A short helix and the loop that follows it pose an awkward chemical problem for an antibody. At this site on a HalOD1 output domain-containing protein from Haloarcula, greasy side chains lie among acidic groups and exposed backbone. A binder has to cover the former without leaving the latter short of water or hydrogen-bond partners.

Target sequence: MTTSSGGSEGFRVGAGESPGDAVLRCVAAEKGCEVLDLAPLQDTIDVHALDQLFEAPGVEALEFSYEGFDVSVEPDRIYLTEQQ

Starting antibody Fv: VH: DVQLQESGPSLVKPSQTLSLTCSVTGDSITNNLWSWIRKFPGNRLEYMGFVNYLGYTLYNPSLKSRISITRDTSKNQYYLDLNSVTTEDTATYYCANNNFRYWGQGTLVTVSA VL: DIVLTQSPATLSVTPGNSVSLSCRASQSVSNKLHWYQQKSHESPRLLIKYASTLLSGIPSRFSGSGSGTDFTLSINSVETEDFGMYFCQQFKDESGTFGGGTKLEIK

Here is the predicted structure of the unmutated complex.
Amino acid sequence: MTTSSGGSEGFRVGAGESPGDAVLRCVAAEKGCEVLDLAPLQDTIDVHALDQLFEAPGVEALEFSYEGFDVSVEPDRIYLTEQQ
Amino acid sequence: DVQLQESGPSLVKPSQTLSLTCSVTGDSITNNLWSWIRKFPGNRLEYMGFVNYLGYTLYNPSLKSRISITRDTSKNQYYLDLNSVTTEDTATYYCANNNFRYWGQGTLVTVSA
Amino acid sequence: DIVLTQSPATLSVTPGNSVSLSCRASQSVSNKLHWYQQKSHESPRLLIKYASTLLSGIPSRFSGSGSGTDFTLSINSVETEDFGMYFCQQFKDESGTFGGGTKLEIK
Repeated sequence: MTTSSGGSEGFRVGAGESPGDAVLRCVAAEKGCEVLDLAPLQDTIDVHALDQLFEAPGVEALEFSYEGFDVSVEPDRIYLTEQQ
Repeated sequence: DVQLQESGPSLVKPSQTLSLTCSVTGDSITNNLWSWIRKFPGNRLEYMGFVNYLGYTLYNPSLKSRISITRDTSKNQYYLDLNSVTTEDTATYYCANNNFRYWGQGTLVTVSA
Repeated sequence: DIVLTQSPATLSVTPGNSVSLSCRASQSVSNKLHWYQQKSHESPRLLIKYASTLLSGIPSRFSGSGSGTDFTLSINSVETEDFGMYFCQQFKDESGTFGGGTKLEIK
């Protein structure tokens, strides 16, 4: 089982993809599961607020814990760091 | 269907604190980022800051230690406090949601002795 | 602070003609620029986010272009409902600076 991830360069947020959907996609890929197998992201963070946060002045990143990862969301990238 | 309404005094004396309330209907303030913007005489707009759904704030540096934006989720309201006002703080104050689709009607606050 | 300079200050146009409004930033804001419309006696309305992304419900005659320091809002075939003030806003930093606005008025 590889421990490599997009941690060094991050995972790119796709064209037309919301940051919330990108988090789900990236975490599911790292866990080797389907998005439907994940806990609802809404239970951890307001997905609508996450998607709109980067449209506010001066917001560069948001960090939270989800599904055993420390997640850092930037406008165009997601970083995942596996929690010990 | 989201509606925002500013309320508070229309006249404040210099050196006092300007306090405004934004009442939100049609959405919960736990769902968005909620901002204050003001429009000075002469049509100049100034972004003041936001409070997010977790209570974190980020302010325009020009307002630094004078500004406080807070919320009360049980009343579905958020608030502006601007300390130590001067006549230069006379403006129309707007509340707005962070997606900038919904704005209040604005309330004129005059700072005068 | 990042300064946004909008030009012209006033633009008189006959309905049916097309116009372009300029917003120039004092330093690069990448694509982190919004465009707003404010008609008389109304609150501002967001038209375009991220310099070029038209919001749902905004007529397709509106478009935005540019990146870095030079930005343009274009209105093809201006309609009478389009008259009012237009503002740009940068959201790269916490100041969230607005431009001084362009007044679009009937000729």

All structures and binding changes here came from a computer model judging predicted interfaces, and none was measured. Numbering runs sequentially along each chain, with no antibody scheme. Binder residues are marked heavy or light, and unmarked residues belong to the target.

In the starting model, the heavy chain lay against I45, A49, Q52 and L53 and reached on to the loop from A56 to V59. The light chain gathered around E55, P57 and G58. Each variant was compared with the parent, meaning the best design up to that point.

## Variant 1: heavy I29N

Heavy I29, in CDR-H1, had no consistent contact with the target. With asparagine in its place, predicted affinity rose, and this variant became the parent.

The new side chain only grazed D46, but heavy Y53 gained a hydrogen bond to the D46 backbone. The benefit may therefore have been indirect, with the neighboring loops settling differently against the start of the helix.

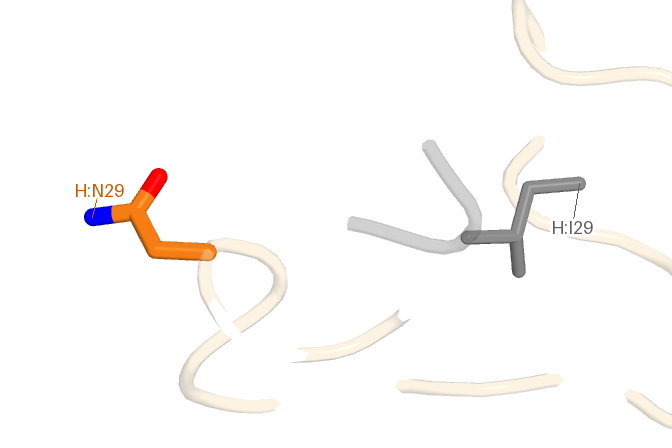
Heavy I29N with the old binder laid onto the new pose, old side chain in gray and new in orange; target residues, blue in these close-ups, are too distant to appear here. Dashes in these pictures mark polar contacts in a single prediction; the description keeps to bonds found in a majority of the models.

## Variant 2: heavy F50R, heavy Y53S, light D93G

In CDR-H2, heavy F50 rested on A56 and V59, while heavy Y53 touched I45 and bonded to the D46 backbone. Light D93, in CDR-L3, shared a main-chain hydrogen bond with G58. The modelled interaction got far weaker, and the swaps were dropped.

The model could not place this variant reliably, so there were no new contacts to read. Putting a charge against nonpolar residues and removing an aromatic ring are both plausible costs, but the three swaps cannot be separated.

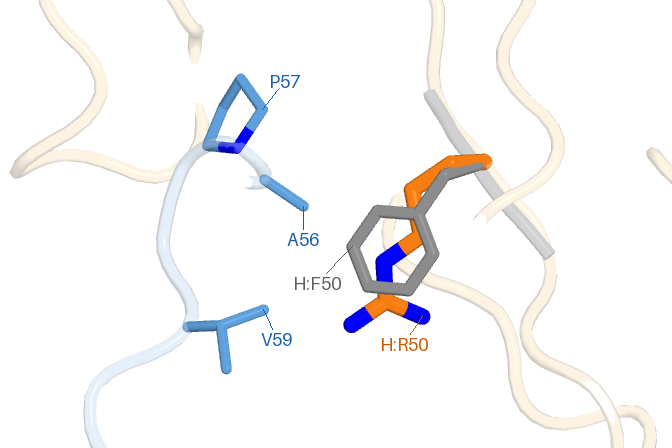
Heavy F50R laid onto the parent's pose, with target A56, P57 and V59.

## Variant 3: light D93S, E94D, G96K

All three swaps fell in CDR-L3. Light D93 held the backbone bond to G58, light E94 brushed P57 and G58, and light G96 brushed P57. The result was a large predicted loss, so the parent stayed.

Again, no trustworthy pose emerged. A lysine may be hard to fit where a glycine sat beside P57, though that remains a guess.

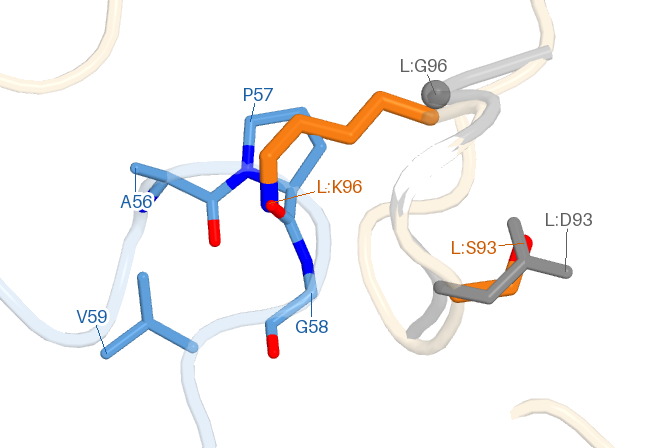
Light D93S and G96K laid onto the parent's pose, with target A56, P57, G58 and V59.

## Variant 4: heavy N32S, N52F, N99G

Heavy N32 hydrogen-bonded to D46 and touched A49, and heavy N52 scarcely reached L53. Heavy N99, in CDR-H3, bonded to E55 and the Q52 backbone. Predicted affinity rose sharply, and all three swaps were carried forward.

Heavy F52 now lay against A49 and L53, while heavy S32 and heavy G99 made only glancing contact. Heavy N31 picked up a hydrogen bond to D46, heavy L33 met Q52, and heavy L54 met I45. Covering the helix's nonpolar face with a ring is an attractive explanation, although the smaller side chains may also have let the loops fit better.

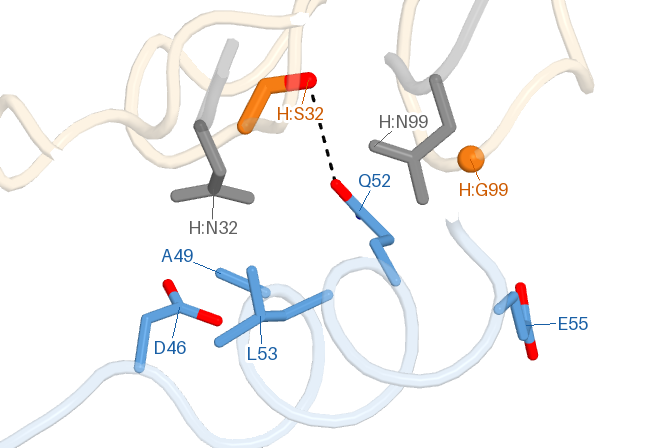
Heavy N99G and N32S, with target D46, A49, Q52, L53 and E55.

## Variant 5: heavy L58P

Heavy L58 leaned on G58 and V59 in the target loop. Proline here was expected to reduce affinity, and it was not kept.

Heavy P58 made no lasting contact with the target. Its side chain curls back onto its own backbone, so it probably lacked the reach to cover V59.

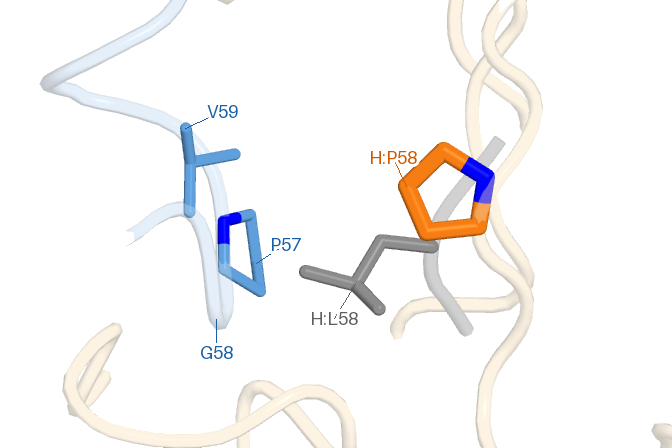
Heavy L58P, with target P57, G58 and V59.

## Variant 6: heavy G99Y, light F91L, light D93H

Heavy G99 lay just within reach of Q52 and E55. Light F91 covered E55, A56 and P57, and both it and light D93 bonded to G58 backbone to backbone. Predicted affinity fell, leaving the parent unchanged.

Heavy Y99 gained contact with E55. Light L91 kept P57 and its backbone bond but gave up E55 and A56, and light H93 no longer bonded to G58. Heavy N31 also lost D46. A looser hold on the target loop could explain the drop, though no swap was isolated.

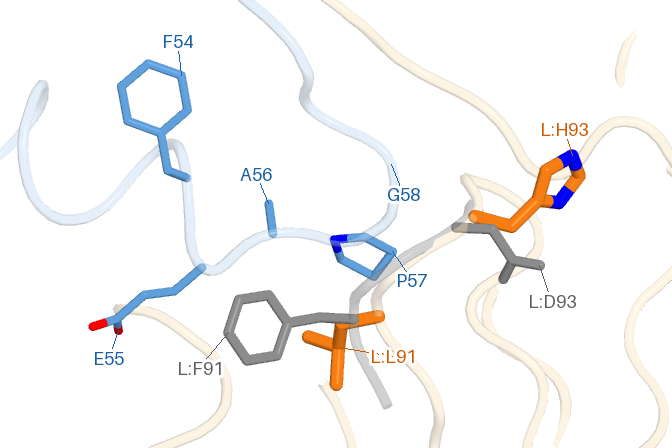
Light F91L and D93H, with target F54, E55, A56, P57 and G58.

## Variant 7: heavy S32D, heavy W34R, light D93G

Heavy S32 only skimmed Q52, heavy W34 had no regular target contact, and light D93 had its backbone bond to G58. The modelled interaction got stronger, making this the new parent.

Heavy D32 sat against Q52 and hydrogen-bonded to it, a natural pairing of carboxylate and amide. Light G93 preserved the bond to G58, which needs no side chain. Elsewhere, the heavy G99 backbone bonded to Q52, light K32 formed a salt bridge with D76, and light E94 settled onto G58. The added polar contacts may account for the gain. Heavy R34 stayed off the target, so the contacts say nothing about its role.

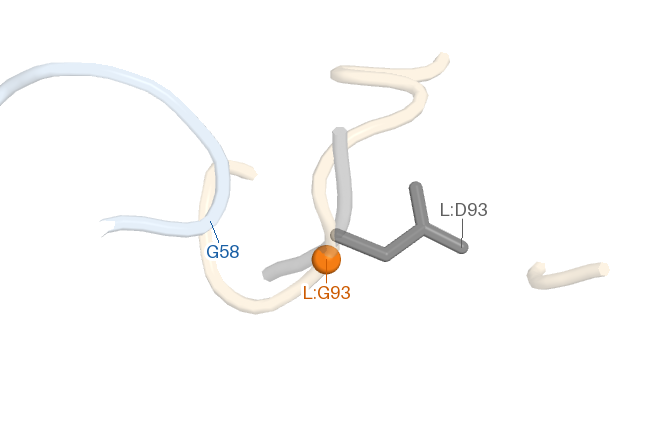
Light D93G, with target G58.

## Variant 8: heavy N29R, light K32I, light G93Q

In this parent, heavy N29 hydrogen-bonded to D46, light K32 paired with D76, and light G93 bonded to G58. Together the swaps gave a predicted loss and were discarded.

Heavy R29 formed a salt bridge with D46 and touched H48. However, light I32 lost the target, light Q93 lost the G58 bond, and the bond from heavy D32 to Q52 disappeared. Heavy Y47 and heavy F50 also slipped off P57 and V59, respectively. The new ion pair apparently could not offset these scattered losses.

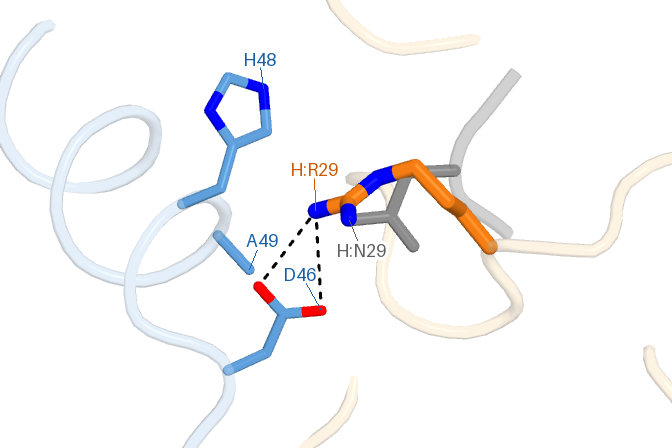
Heavy N29R, with target D46, H48 and A49.

## Variant 9: light Y50K

Light Y50, in CDR-L2, lay against E55 and hydrogen-bonded to the F54 backbone. With lysine, predicted affinity was essentially unchanged, and the tyrosine stayed.

Light K50 still touched E55 and made a salt bridge with it, but the bond to F54 was gone. This looks like an even trade between polar interactions.

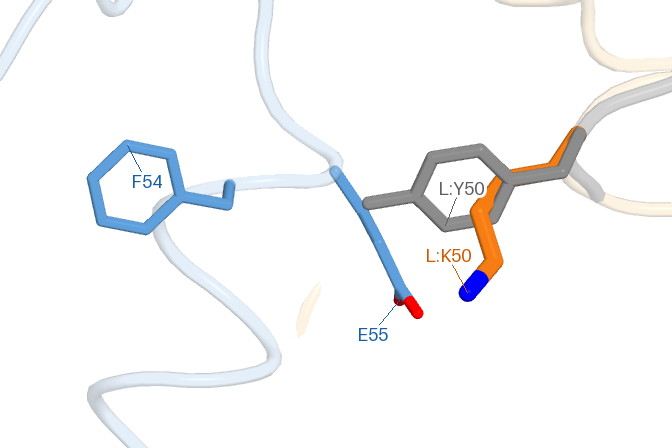
Light Y50K, with target F54 and E55.

## Variant 10: heavy N31Y

Heavy N31 sat against D46 and hydrogen-bonded to it. Tyrosine weakened the modelled interaction and was rejected.

The ring still touched D46, but without the hydrogen bond. Heavy N29 lost its bond to D46 too, and farther away light K32 parted from D76. A small amide may suit this acidic spot better than a bulky ring, although the distant changes could also have contributed.

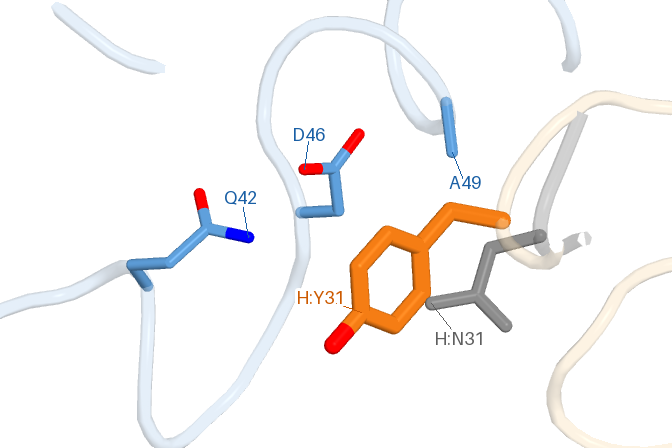
Heavy N31Y, with target Q42, D46 and A49.

## Variant 11: heavy N31F, L33I, F52W

Heavy N31 bonded to D46. Heavy L33 touched Q52 and L53, with a backbone hydrogen bond to Q52, and heavy F52 covered A49, L53 and L62. Predicted affinity fell steeply, and the parent was retained.

Heavy W52 actually reached further, adding I45 and a bond to the A49 backbone, and heavy I33 added A56. Yet heavy F31 and heavy N29 made no hydrogen bond to D46, and neither heavy I33 nor heavy D32 bonded to Q52. The extra bulk may have disturbed the polar contacts along the helix, but no single swap can be blamed.

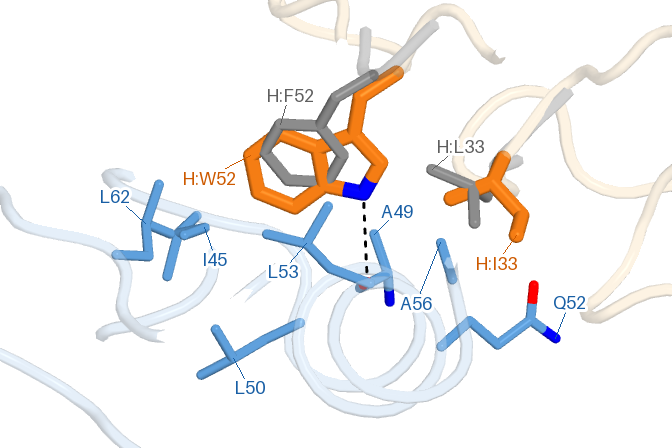
Heavy F52W and L33I, with target I45, A49, L50, Q52, L53, A56 and L62.

## Variant 12: heavy N31K, heavy F52V, light K32R

The old residues were heavy N31 on D46, heavy F52 across A49, L53 and L62, and light K32 opposite D76. This combination was expected to reduce affinity greatly and went no further.

Heavy V52 barely reached L53, leaving the nonpolar patch largely uncovered, which was a likely cost. Heavy K31 touched D46 without forming a salt bridge, and heavy N29 and heavy Y53 lost their bonds to that residue. Light R32 kept the D76 pairing and added a bond to the P75 backbone.

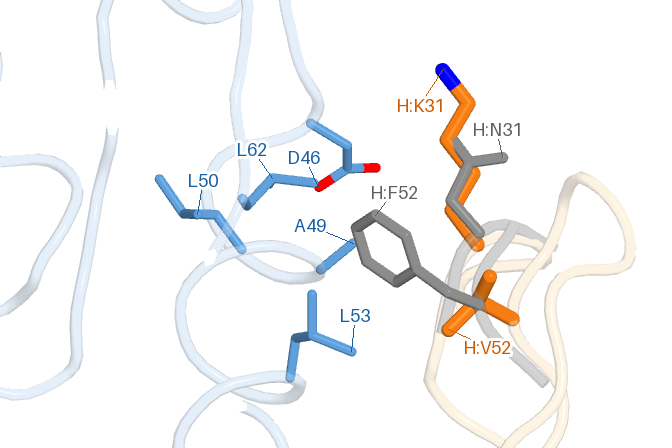
Heavy F52V and N31K, with target D46, A49, L50, L53 and L62.

## Variant 13: heavy N31K, heavy L58I, light K32R

Heavy N31 on D46 and light K32 on D76 were swapped as before, this time alongside heavy L58, which touched G58 and V59. Predicted affinity held about level, and the parent stood.

Heavy I58 kept V59, and light R32 kept D76. The hydrogen bonds from heavy 29 and 31 to D46 and from heavy D32 to Q52 were lost, perhaps balanced by new packing on A56 and E55. Those bonds were evidently not indispensable. Since the two shared swaps were tolerated here, heavy F52V is the likeliest cause of the large predicted loss in variant 12.

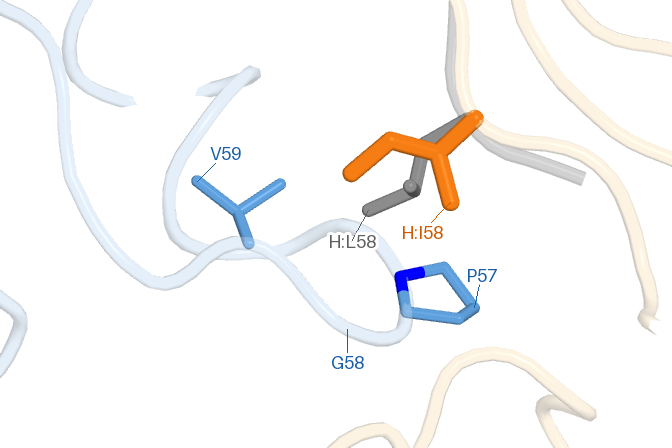
Heavy L58I, with target P57, G58 and V59.

## Variant 14: heavy L33W

Heavy L33 rested on Q52 and L53 and bonded to Q52 through its backbone. Tryptophan brought a predicted loss, so leucine remained.

Heavy W33 spread across Q52, L53, E55, A56 and P57 and bonded to the Q52 backbone. Around it, heavy D32 lost its bond to Q52, heavy F52 left L62, and heavy N29 switched from D46 to H48. The large ring probably won its contacts by displacing its neighbors.

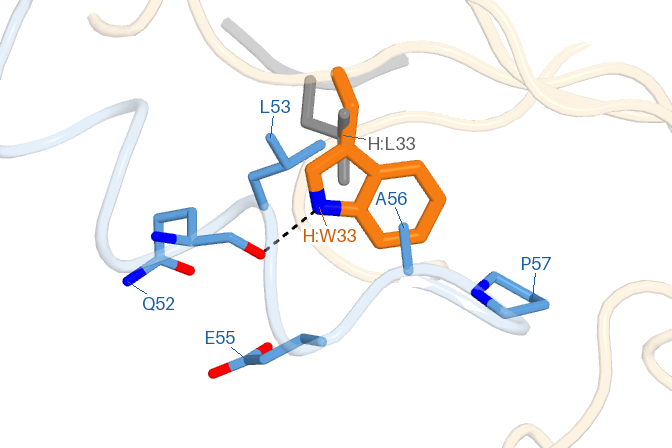
Heavy L33W, with target Q52, L53, E55, A56 and P57.

## Variant 15: light K32Y

Light K32, in CDR-L1, held the salt bridge to D76. The modelled interaction was about as strong with tyrosine, and the swap was not adopted.

Light Y32 lay against P75 instead, and the heavy G99 bond to Q52 was lost. Ring-on-proline packing may have stood in for the ion pair, suggesting that this position does not require a charge.

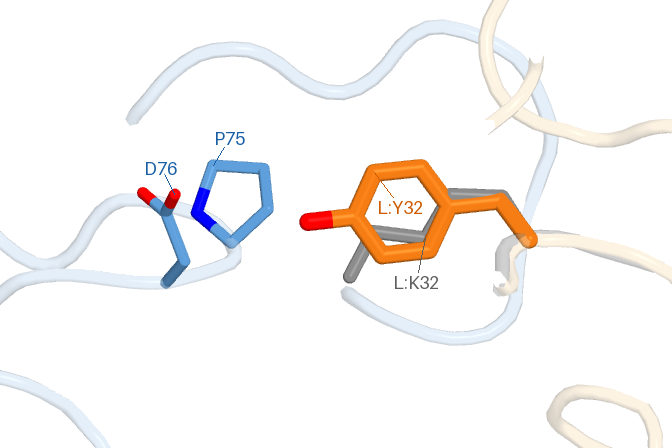
Light K32Y, with target P75 and D76.

## What this target wants

The best design overall was variant 7, with a large predicted gain over the start. It carried heavy I29N, N32D, W34R, N52F and N99G, together with light D93G.

Final sequence: VH: DVQLQESGPSLVKPSQTLSLTCSVTGDSNTNDLRSWIRKFPGNRLEYMGFVFYLGYTLYNPSLKSRISITRDTSKNQYYLDLNSVTTEDTATYYCANNGFRYWGQGTLVTVSA VL: DIVLTQSPATLSVTPGNSVSLSCRASQSVSNKLHWYQQKSHESPRLLIKYASTLLSGIPSRFSGSGSGTDFTLSINSVETEDFGMYFCQQFKGESGTFGGGTKLEIK

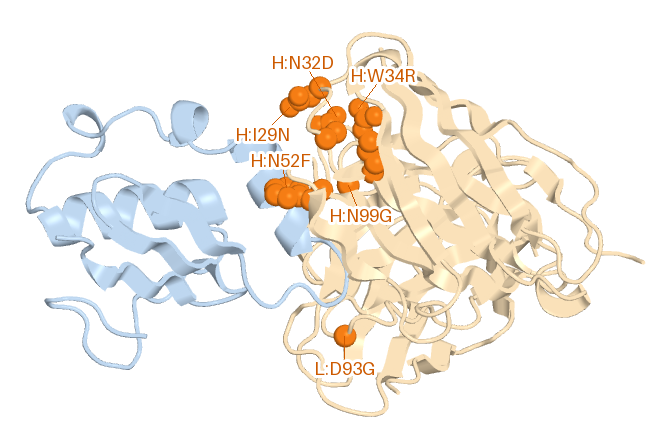
The final complex, with the target in pale blue, the binder in pale orange and side chains that differ from the start as orange spheres.

The predictions favored a well-fitted nonpolar center: phenylalanine at heavy 52 over A49, L53 and L62, leucine at heavy 33 beside it, and a leucine-sized side chain at heavy 58 on V59. Heavy F50 and light F91 covered the target loop around A56, though they were only ever changed alongside other residues.

Around that center, the models favored compact polar groups, with asparagines at heavy 29 and 31 facing D46 and aspartate at heavy 32 facing Q52. Glycine at heavy 99 and light 93 was enough for backbone bonds to Q52 and G58. E55 was met by heavy R101 and light K49, and its backbone by light H34. Light 32 and light 50 were more permissive, each accepting lysine or tyrosine.

The predictions argued against rings at heavy 31, tryptophan at heavy 33, proline at heavy 58 and, by inference, a small side chain at heavy 52. Larger residues at light 93 also appeared only in variants with weaker predicted binding. An added salt bridge or a broader contact was no promise of a predicted gain, especially when it came at the expense of neighboring residues.